# Reshaping a minibinder against a transposase zinc-finger protein

Our target is a transposase IS204/IS1001/IS1096/IS1165 zinc-finger domain-containing protein from Actinomycetota, possibly a single domain of it: MRATTAFNTLLGLEGVVVEDVGFADDQVKVAVRLRRKKLLCPVAGCGFTTRSRVDTRPEDSWWRSLDLGAWKTIVTARLRRLDCPCHGVLVEQVGFARHRVRCTRDFEDLVAWCASKMESR

We start from this 91-residue minibinder: SLSDEELLEEARRFVRRHAGAGAREVSERELREFVARYRAIIERSGMDLEAHFEFHFYDYIRAPPEIAVRRLERFARMPPEDREFLLEAAQ

Computed backbone of the complex, before any changes:
């Protein structure tokens, strides 16, 4: 209980509830579920939502996120698929990562920040 | 309680100890900014400056500075038992 509450507060990932935290080797794996009941179409500008899922994917999706102290952080979730009238069957949008990208927006920002520092050197 | 200069010296020692270990480069200016921000947040929350320093500084050198500061602010607002858990897990 304390681990999930502490990580939920500290990480501040958009739109999630932390369900489990596991430590192994040099990683912390943070299992989350989406707060939103409605599934949102991931296509930019579409805005379609539905409560009707096509399915729930059988395997976890995962994303590299920012380190927490010495721990490498891996976020996991079981995502759902929706049937968008305009775009067909797609995996639902998550708030903390771009569609089909295997790292969080926060991690992308770190990479971009590091690249700007190296470029200026 | 540690002075800003003592915290800054701890930060410099930490950087030397972890040089090249996946940590981003941190300028002297950045170290001073972090120490000042860390003190302001921790003191506002009534927490011990020394007990939390290494955890948050380690986070600071491995994340974009703005994100690290937001995490420090969230840490300062959580219940003491959750703070203690995170500090122990980071060791």
């Amino acid at each position: 209980m304390r681990a999930t509450t502490a990580f939920n507060t500290l990480l501040g990932l958009e739109g999630v509830v932390v369900e489990d935290v596991g430590f192994a080797d040099d990683q912390v794996k943070v299992a989350v579920r989406l707060r939103r009941k409605k599934l949102l179409c991931p296509v930019a500008g579409c805005g379609f939502t539905t409560r009707s899922r096509v399915d729930t994917r059988p395997e976890d999706s995962w994303w590299r996120s920012l380190d927490l102290g010495a721990w490498k952080t891996i976020v996991t979730a079981r995502l759902r698929r929706l049937d968008c009238p305009c775009h067909g069957v797609l995996v639902e949008q998550v708030g903390f990562a771009r569609h089909r990208v295997r790292c969080t927006r926060d991690f992308e920002d770190l990479v971009a920040w590091c690249a700007s520092k190296m470029e200026s050197r | 309680s540690l002075s800003d200069e003592e915290l800054l010296e701890e930060a410099r020692r930490f950087v030397r100890r972890h040089a090249g270990a996946g940590a981003r480069e941190v300028s002297e200016r950045e170290l001073r900014e972090f120490v000042a921000r860390y003190r302001a947040i921790i003191e506002r929350s009534g927490m011990d400056l020394e007990a939390h320093f290494e955890f948050h500084f380690y986070d600071y050198i491995r994340a974009p500075p703005e994100i690290a500061v937001r995490r420090l602010e969230r840490f300062a607002r959580m219940p003491p038992e959750d703070r203690e858990f995170l500090l122990e897990a980071a060791q």

The target site offers hydrophobic side chains, including Phe7, Leu10, Phe23 and Trp71. A loop from Leu66 to Ala70 adds acidic Asp67 and backbone groups, while a helix presents Leu110, Trp113 and Lys117.

Every structure and binding outcome here is computed, and none comes from an assay. Each round modifies the incumbent, our best design so far.

## Round 1: E25Y+D59N+A90F

We begin with E25Y+D59N+A90F, and predicted binding is improved. In binder helix 5, Ala90 only grazes target Trp71, whereas Phe90 settles against the target's Phe7, Phe23, Leu68 and Trp71. In helix 3, Asn59 hydrogen-bonds to the backbone of target Gly69. Loop position 25 gives up its salt bridge to target Arg121.

An aromatic ring plausibly suits that hydrophobic cluster, but we cannot credit any substitution alone. All three enter the incumbent.

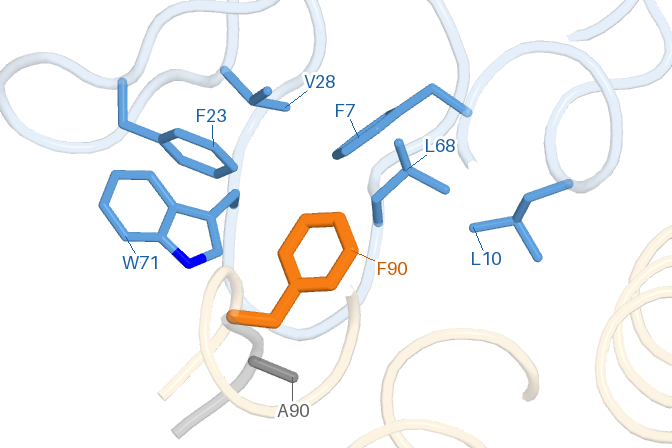
A90F is shown with target Phe7, Leu10, Phe23, Val28, Leu68 and Trp71, with the old side chain gray, the new orange and the target's residues blue. In every panel, a dashed line is a polar contact in that particular model; the text follows the consensus of the predictions, so the two can differ.

## Round 2: F90Y

F90Y is predicted to diminish binding, so Phe90 stays. Tyrosine adds just a hydroxyl, which may be costly to bury among the target's nonpolar side chains. That is an inference, because the variant cannot be placed reliably on the target.

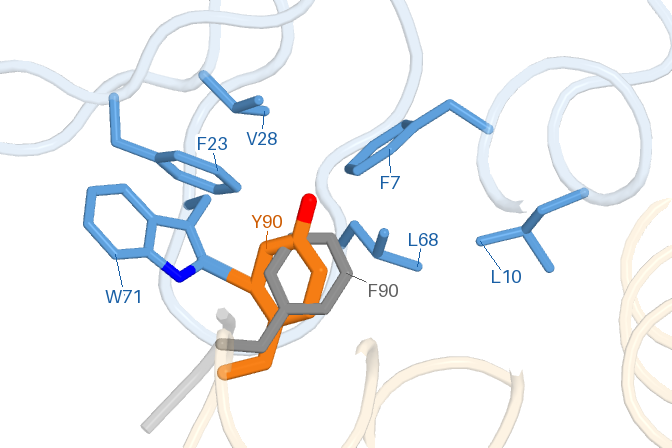
F90Y appears with target Phe7, Leu10, Phe23, Val28, Leu68 and Trp71.

## Round 3: G22A

With G22A, predicted binding is essentially unchanged. Neither glycine nor alanine in this binder loop keeps in touch with the target, and the contacts that shift elsewhere bring no clear benefit. We keep Gly22.

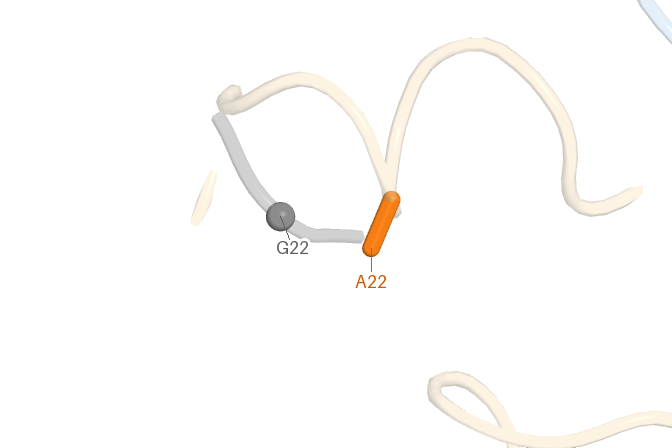
G22A is shown with the old binder laid onto the new pose and no target residue near enough to draw.

## Round 4: M78E

M78E brings a large predicted loss. The incumbent's Met78, in the loop before helix 5, rests against target Thr9 and Leu10. A carboxylate probably suits that surface poorly compared with flexible, nonpolar methionine, although we have no dependable structure of the variant.

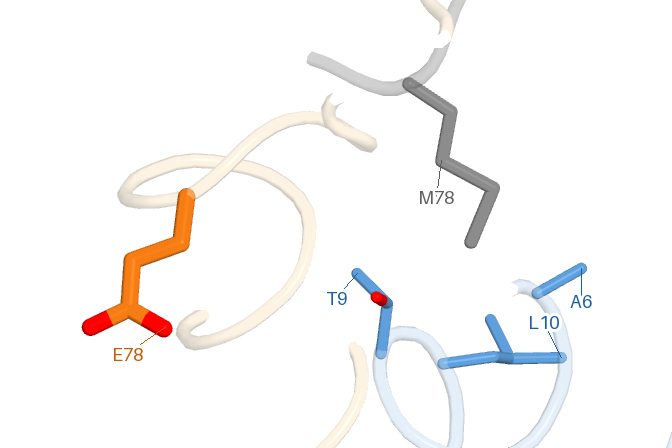
M78E is laid onto the earlier design's pose beside target Ala6, Thr9 and Leu10.

## Round 5: R74Q

The calculation strongly disfavors R74Q. From binder helix 4, Arg74 lies along target Thr9 and Leu10 and hydrogen-bonds to the latter's backbone. Shorter, neutral glutamine may fail to reproduce this, but its position is uncertain.

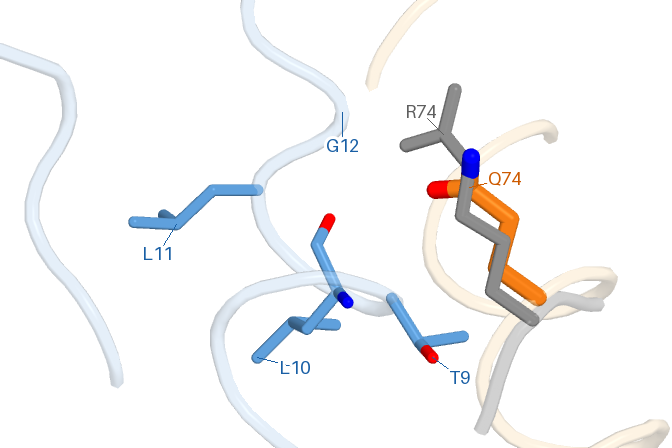
R74Q is drawn with target Thr9, Leu10, Leu11 and Gly12.

## Round 6: E30K+R62K+P64L

Predicted binding is sharply reduced by E30K+R62K+P64L. In the incumbent, Glu30 of helix 2 forms a salt bridge with target Lys117, and Arg62 of helix 3 forms one with target Asp67. The binder's loop residue Pro64 meets target Leu66, Asp109 and Leu110.

Reversing the charge could create repulsion, lysine lacks arginine's forked tip, and removing proline could loosen the loop. With no trustworthy pose, and no substitution isolated, these remain possibilities.

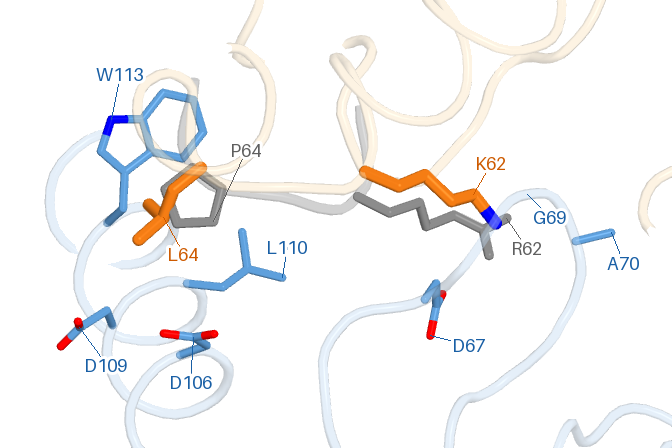
P64L and R62K appear with target Asp67, Gly69, Ala70, Asp106, Asp109, Leu110 and Trp113.

## Round 7: R62L+F75N+E81D

R62L+F75N+E81D also produces a large predicted loss. Leucine cannot keep the salt bridge from binder position 62 to target Asp67. Aspartate shortens the binder's Glu81, which pairs with target Arg2 from helix 5. Binder Phe75 only brushes target Leu10, but might support helix 4. The variant's placement is unresolved, and any of these changes could contribute.

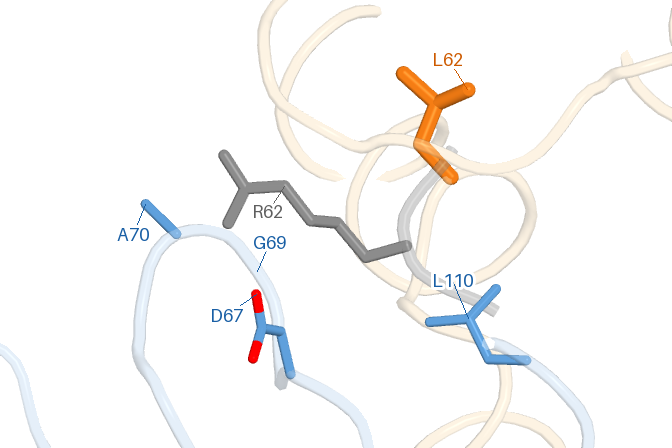
R62L is laid onto the earlier design's pose near target Asp67, Gly69, Ala70 and Leu110.

## Round 8: F55A+L86F+F90L

With F55A+L86F+F90L, the modelled interface deteriorates badly. The incumbent's Phe55, in helix 3, touches target Gly69. Its Leu86 covers target Ala6, Phe7 and Leu10, next to the cluster that binder Phe90 occupies.

All the replacements are nonpolar, which suggests that size and shape matter too, though no reliable complex emerges. The round 1 design remains the incumbent.

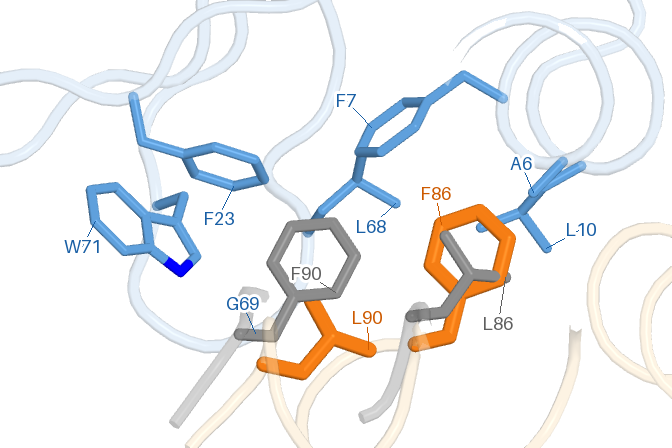
F90L and L86F are shown with target Ala6, Phe7, Leu10, Phe23, Leu68, Gly69 and Trp71.

## Round 9: F85I

F85I is predicted to boost binding and joins the incumbent. In binder helix 5, phenylalanine contacts target Ala3 and Phe7, while isoleucine contacts target Arg2 and Ala3. The smaller, branched side chain may fit the target's N-terminus better.

Other shifts could contribute: binder Tyr25 gains a backbone hydrogen bond to target Lys117, and binder Pro64 reaches target Trp113.

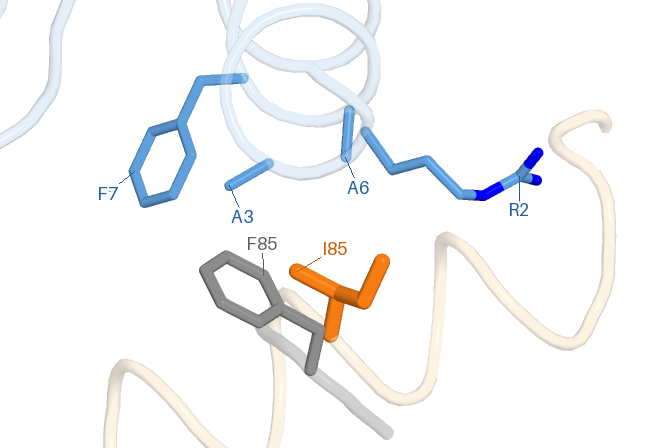
F85I appears beside target Arg2, Ala3, Ala6 and Phe7.

## Round 10: R74K

R74K reduces predicted binding. The incumbent's Arg74 now hydrogen-bonds to the backbone of target Thr9, Leu10 and Leu11, but lysine engages only Thr9. Since the charge is preserved, arginine's reach and multiple hydrogen-bond donors probably make the difference.

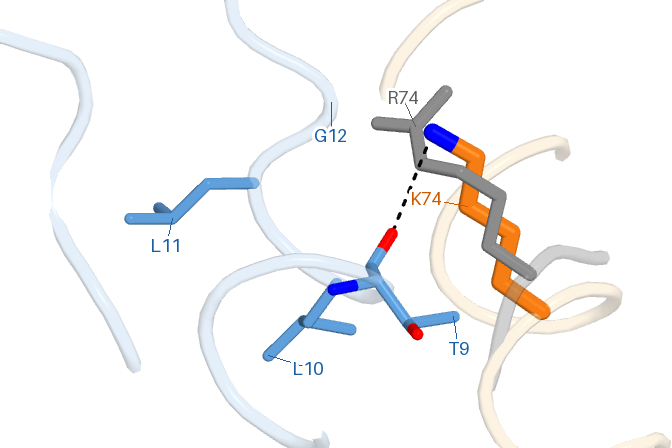
R74K is shown with target Thr9, Leu10, Leu11 and Gly12.

## Round 11: R71V

R71V is disfavored by the calculation. In binder helix 4, Arg71 hydrogen-bonds to the backbone of target Asp67, whereas valine leans on target Leu10. New hydrophobic contacts appear elsewhere, but binder Glu30 loses its salt bridge to target Lys117. A long, helix-friendly side chain may serve this position better than a short, branched one.

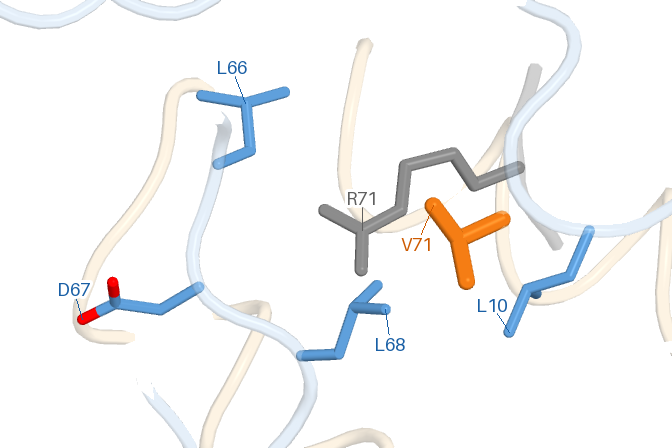
R71V is drawn with target Leu10, Leu66, Asp67 and Leu68.

## Round 12: P64I+R74K+A89T

P64I+R74K+A89T is predicted to diminish binding greatly. The binder's Ile64 lacks proline's contact with target Leu66, and its Lys74 merely skims target Thr9 through Gly12. In helix 5, Thr89 retains alanine's contacts with target Phe7 and Phe23. R74K is unfavorable alone, but we cannot apportion this larger loss.

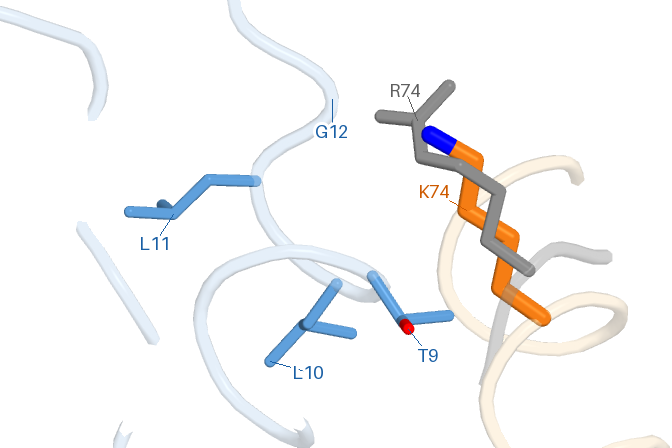
R74K appears alongside target Thr9, Leu10, Leu11 and Gly12.

## Round 13: R74S

R74S gives a predicted loss. Serine hardly reaches target Thr9, and arginine's backbone hydrogen bonds disappear. Taken with glutamine and lysine, this suggests that neither polarity nor charge is enough without the long guanidinium-tipped side chain. The incumbent keeps Arg74.

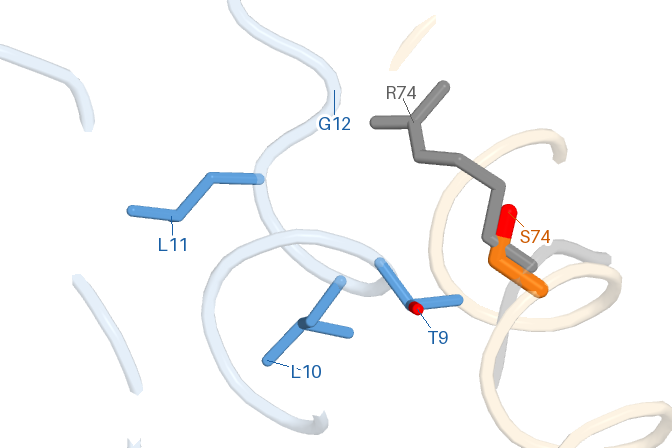
R74S is shown beside target Thr9, Leu10, Leu11 and Gly12.

## Round 14: E10R

E10R yields a large predicted gain and is carried forward. Neither residue at this position in binder helix 1 makes a lasting target contact. Elsewhere, binder Phe55 leaves target Gly69, and binder Arg71 loses its hydrogen bond to target Asp67. The contacts do not explain the gain; an effect on the binder's fold or overall charge is conceivable.

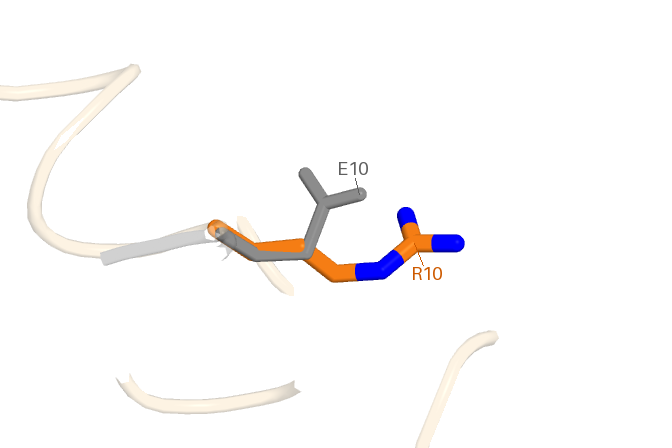
E10R is shown with no target residue close enough to draw.

## Round 15: R71G

The modelled interface deteriorates severely with R71G. The incumbent's Arg71 now touches the target only lightly, yet replacing it separates binder Pro64 and Ile67 from target Leu66. Binder Arg62 also loses its hydrogen bond to the backbone of target Gly69. Glycine, like valine, favors helices less than arginine does, so both may unsettle helix 4.

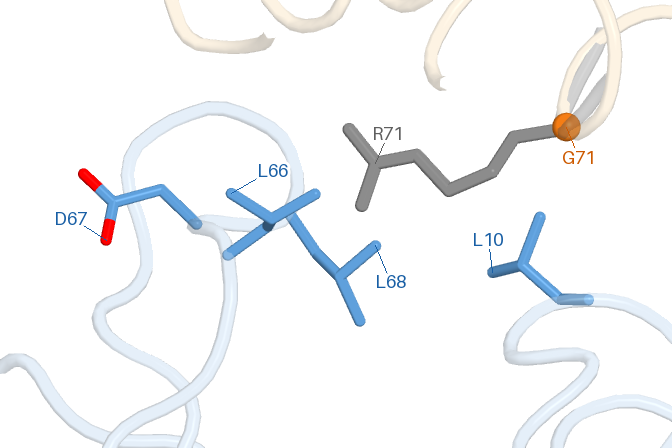
R71G appears with target Leu10, Leu66, Asp67 and Leu68.

## Round 16: A68S

A68S is strongly disfavored by the calculation, so the binder keeps Ala68. Neither side chain steadily contacts the target from helix 4. Binder Pro64 loses target Leu66 while polar contacts form elsewhere, which hardly explains so large an effect. Perhaps the hydroxyl disturbs the binder's own packing.

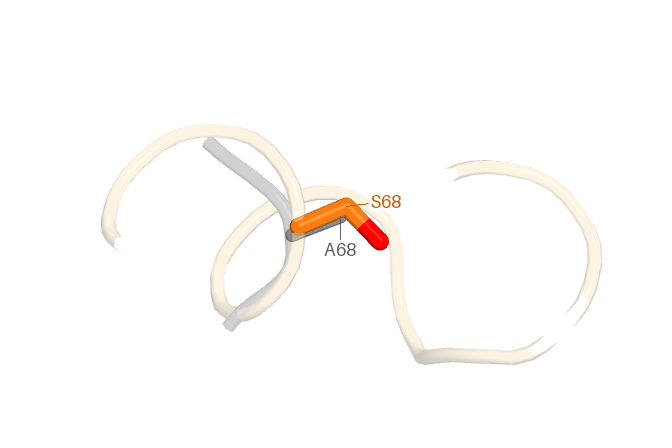
A68S is shown without target residues, as none lies near enough.

## The design with E10R+E25Y+D59N+F85I+A90F

Our best design comes from round 14, with a confidently modelled interface and predicted binding greatly improved over the start: SLSDEELLERARRFVRRHAGAGARYVSERELREFVARYRAIIERSGMDLEAHFEFHFYNYIRAPPEIAVRRLERFARMPPEDREILLEAFQ

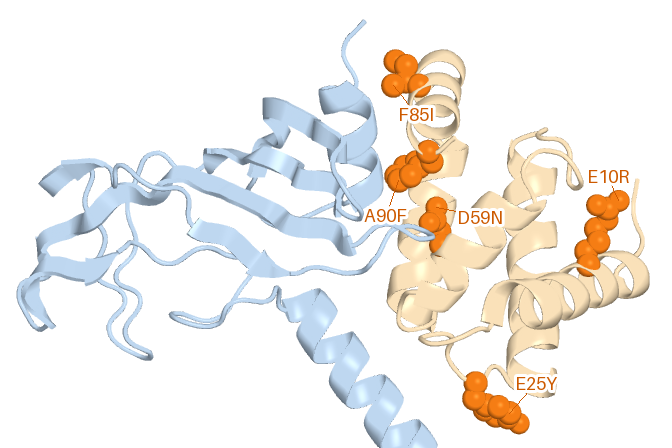
The whole final complex shows the target in pale blue and the binder in pale orange, with side chains that differ from the start as orange spheres.

So what does this target want? The predictions favor well-fitted nonpolar side chains over its N-terminal helix and aromatic cluster: binder Met78, Ile85, Leu86, Ala89 and Phe90. They also favor arginine at binder position 74, bonding to the target backbone from Thr9 to Leu11.

Along the target's loop, the preferred model pairs binder Arg62 with target Asp67 and binder Asn59 with target Gly69. It sets binder Pro64 against target Leu66, Leu110 and Trp113, and acidic binder Glu30 against target Lys117. These positions change only in combinations, so their individual importance is less certain.

The calculations also prefer the binder's Arg10, Ala68 and Arg71, despite little or no direct contact. They advise against a charge like glutamate's at 78, a hydroxyl at 68 or 90, glycine or valine at 71, and trading arginine at 74 even for lysine.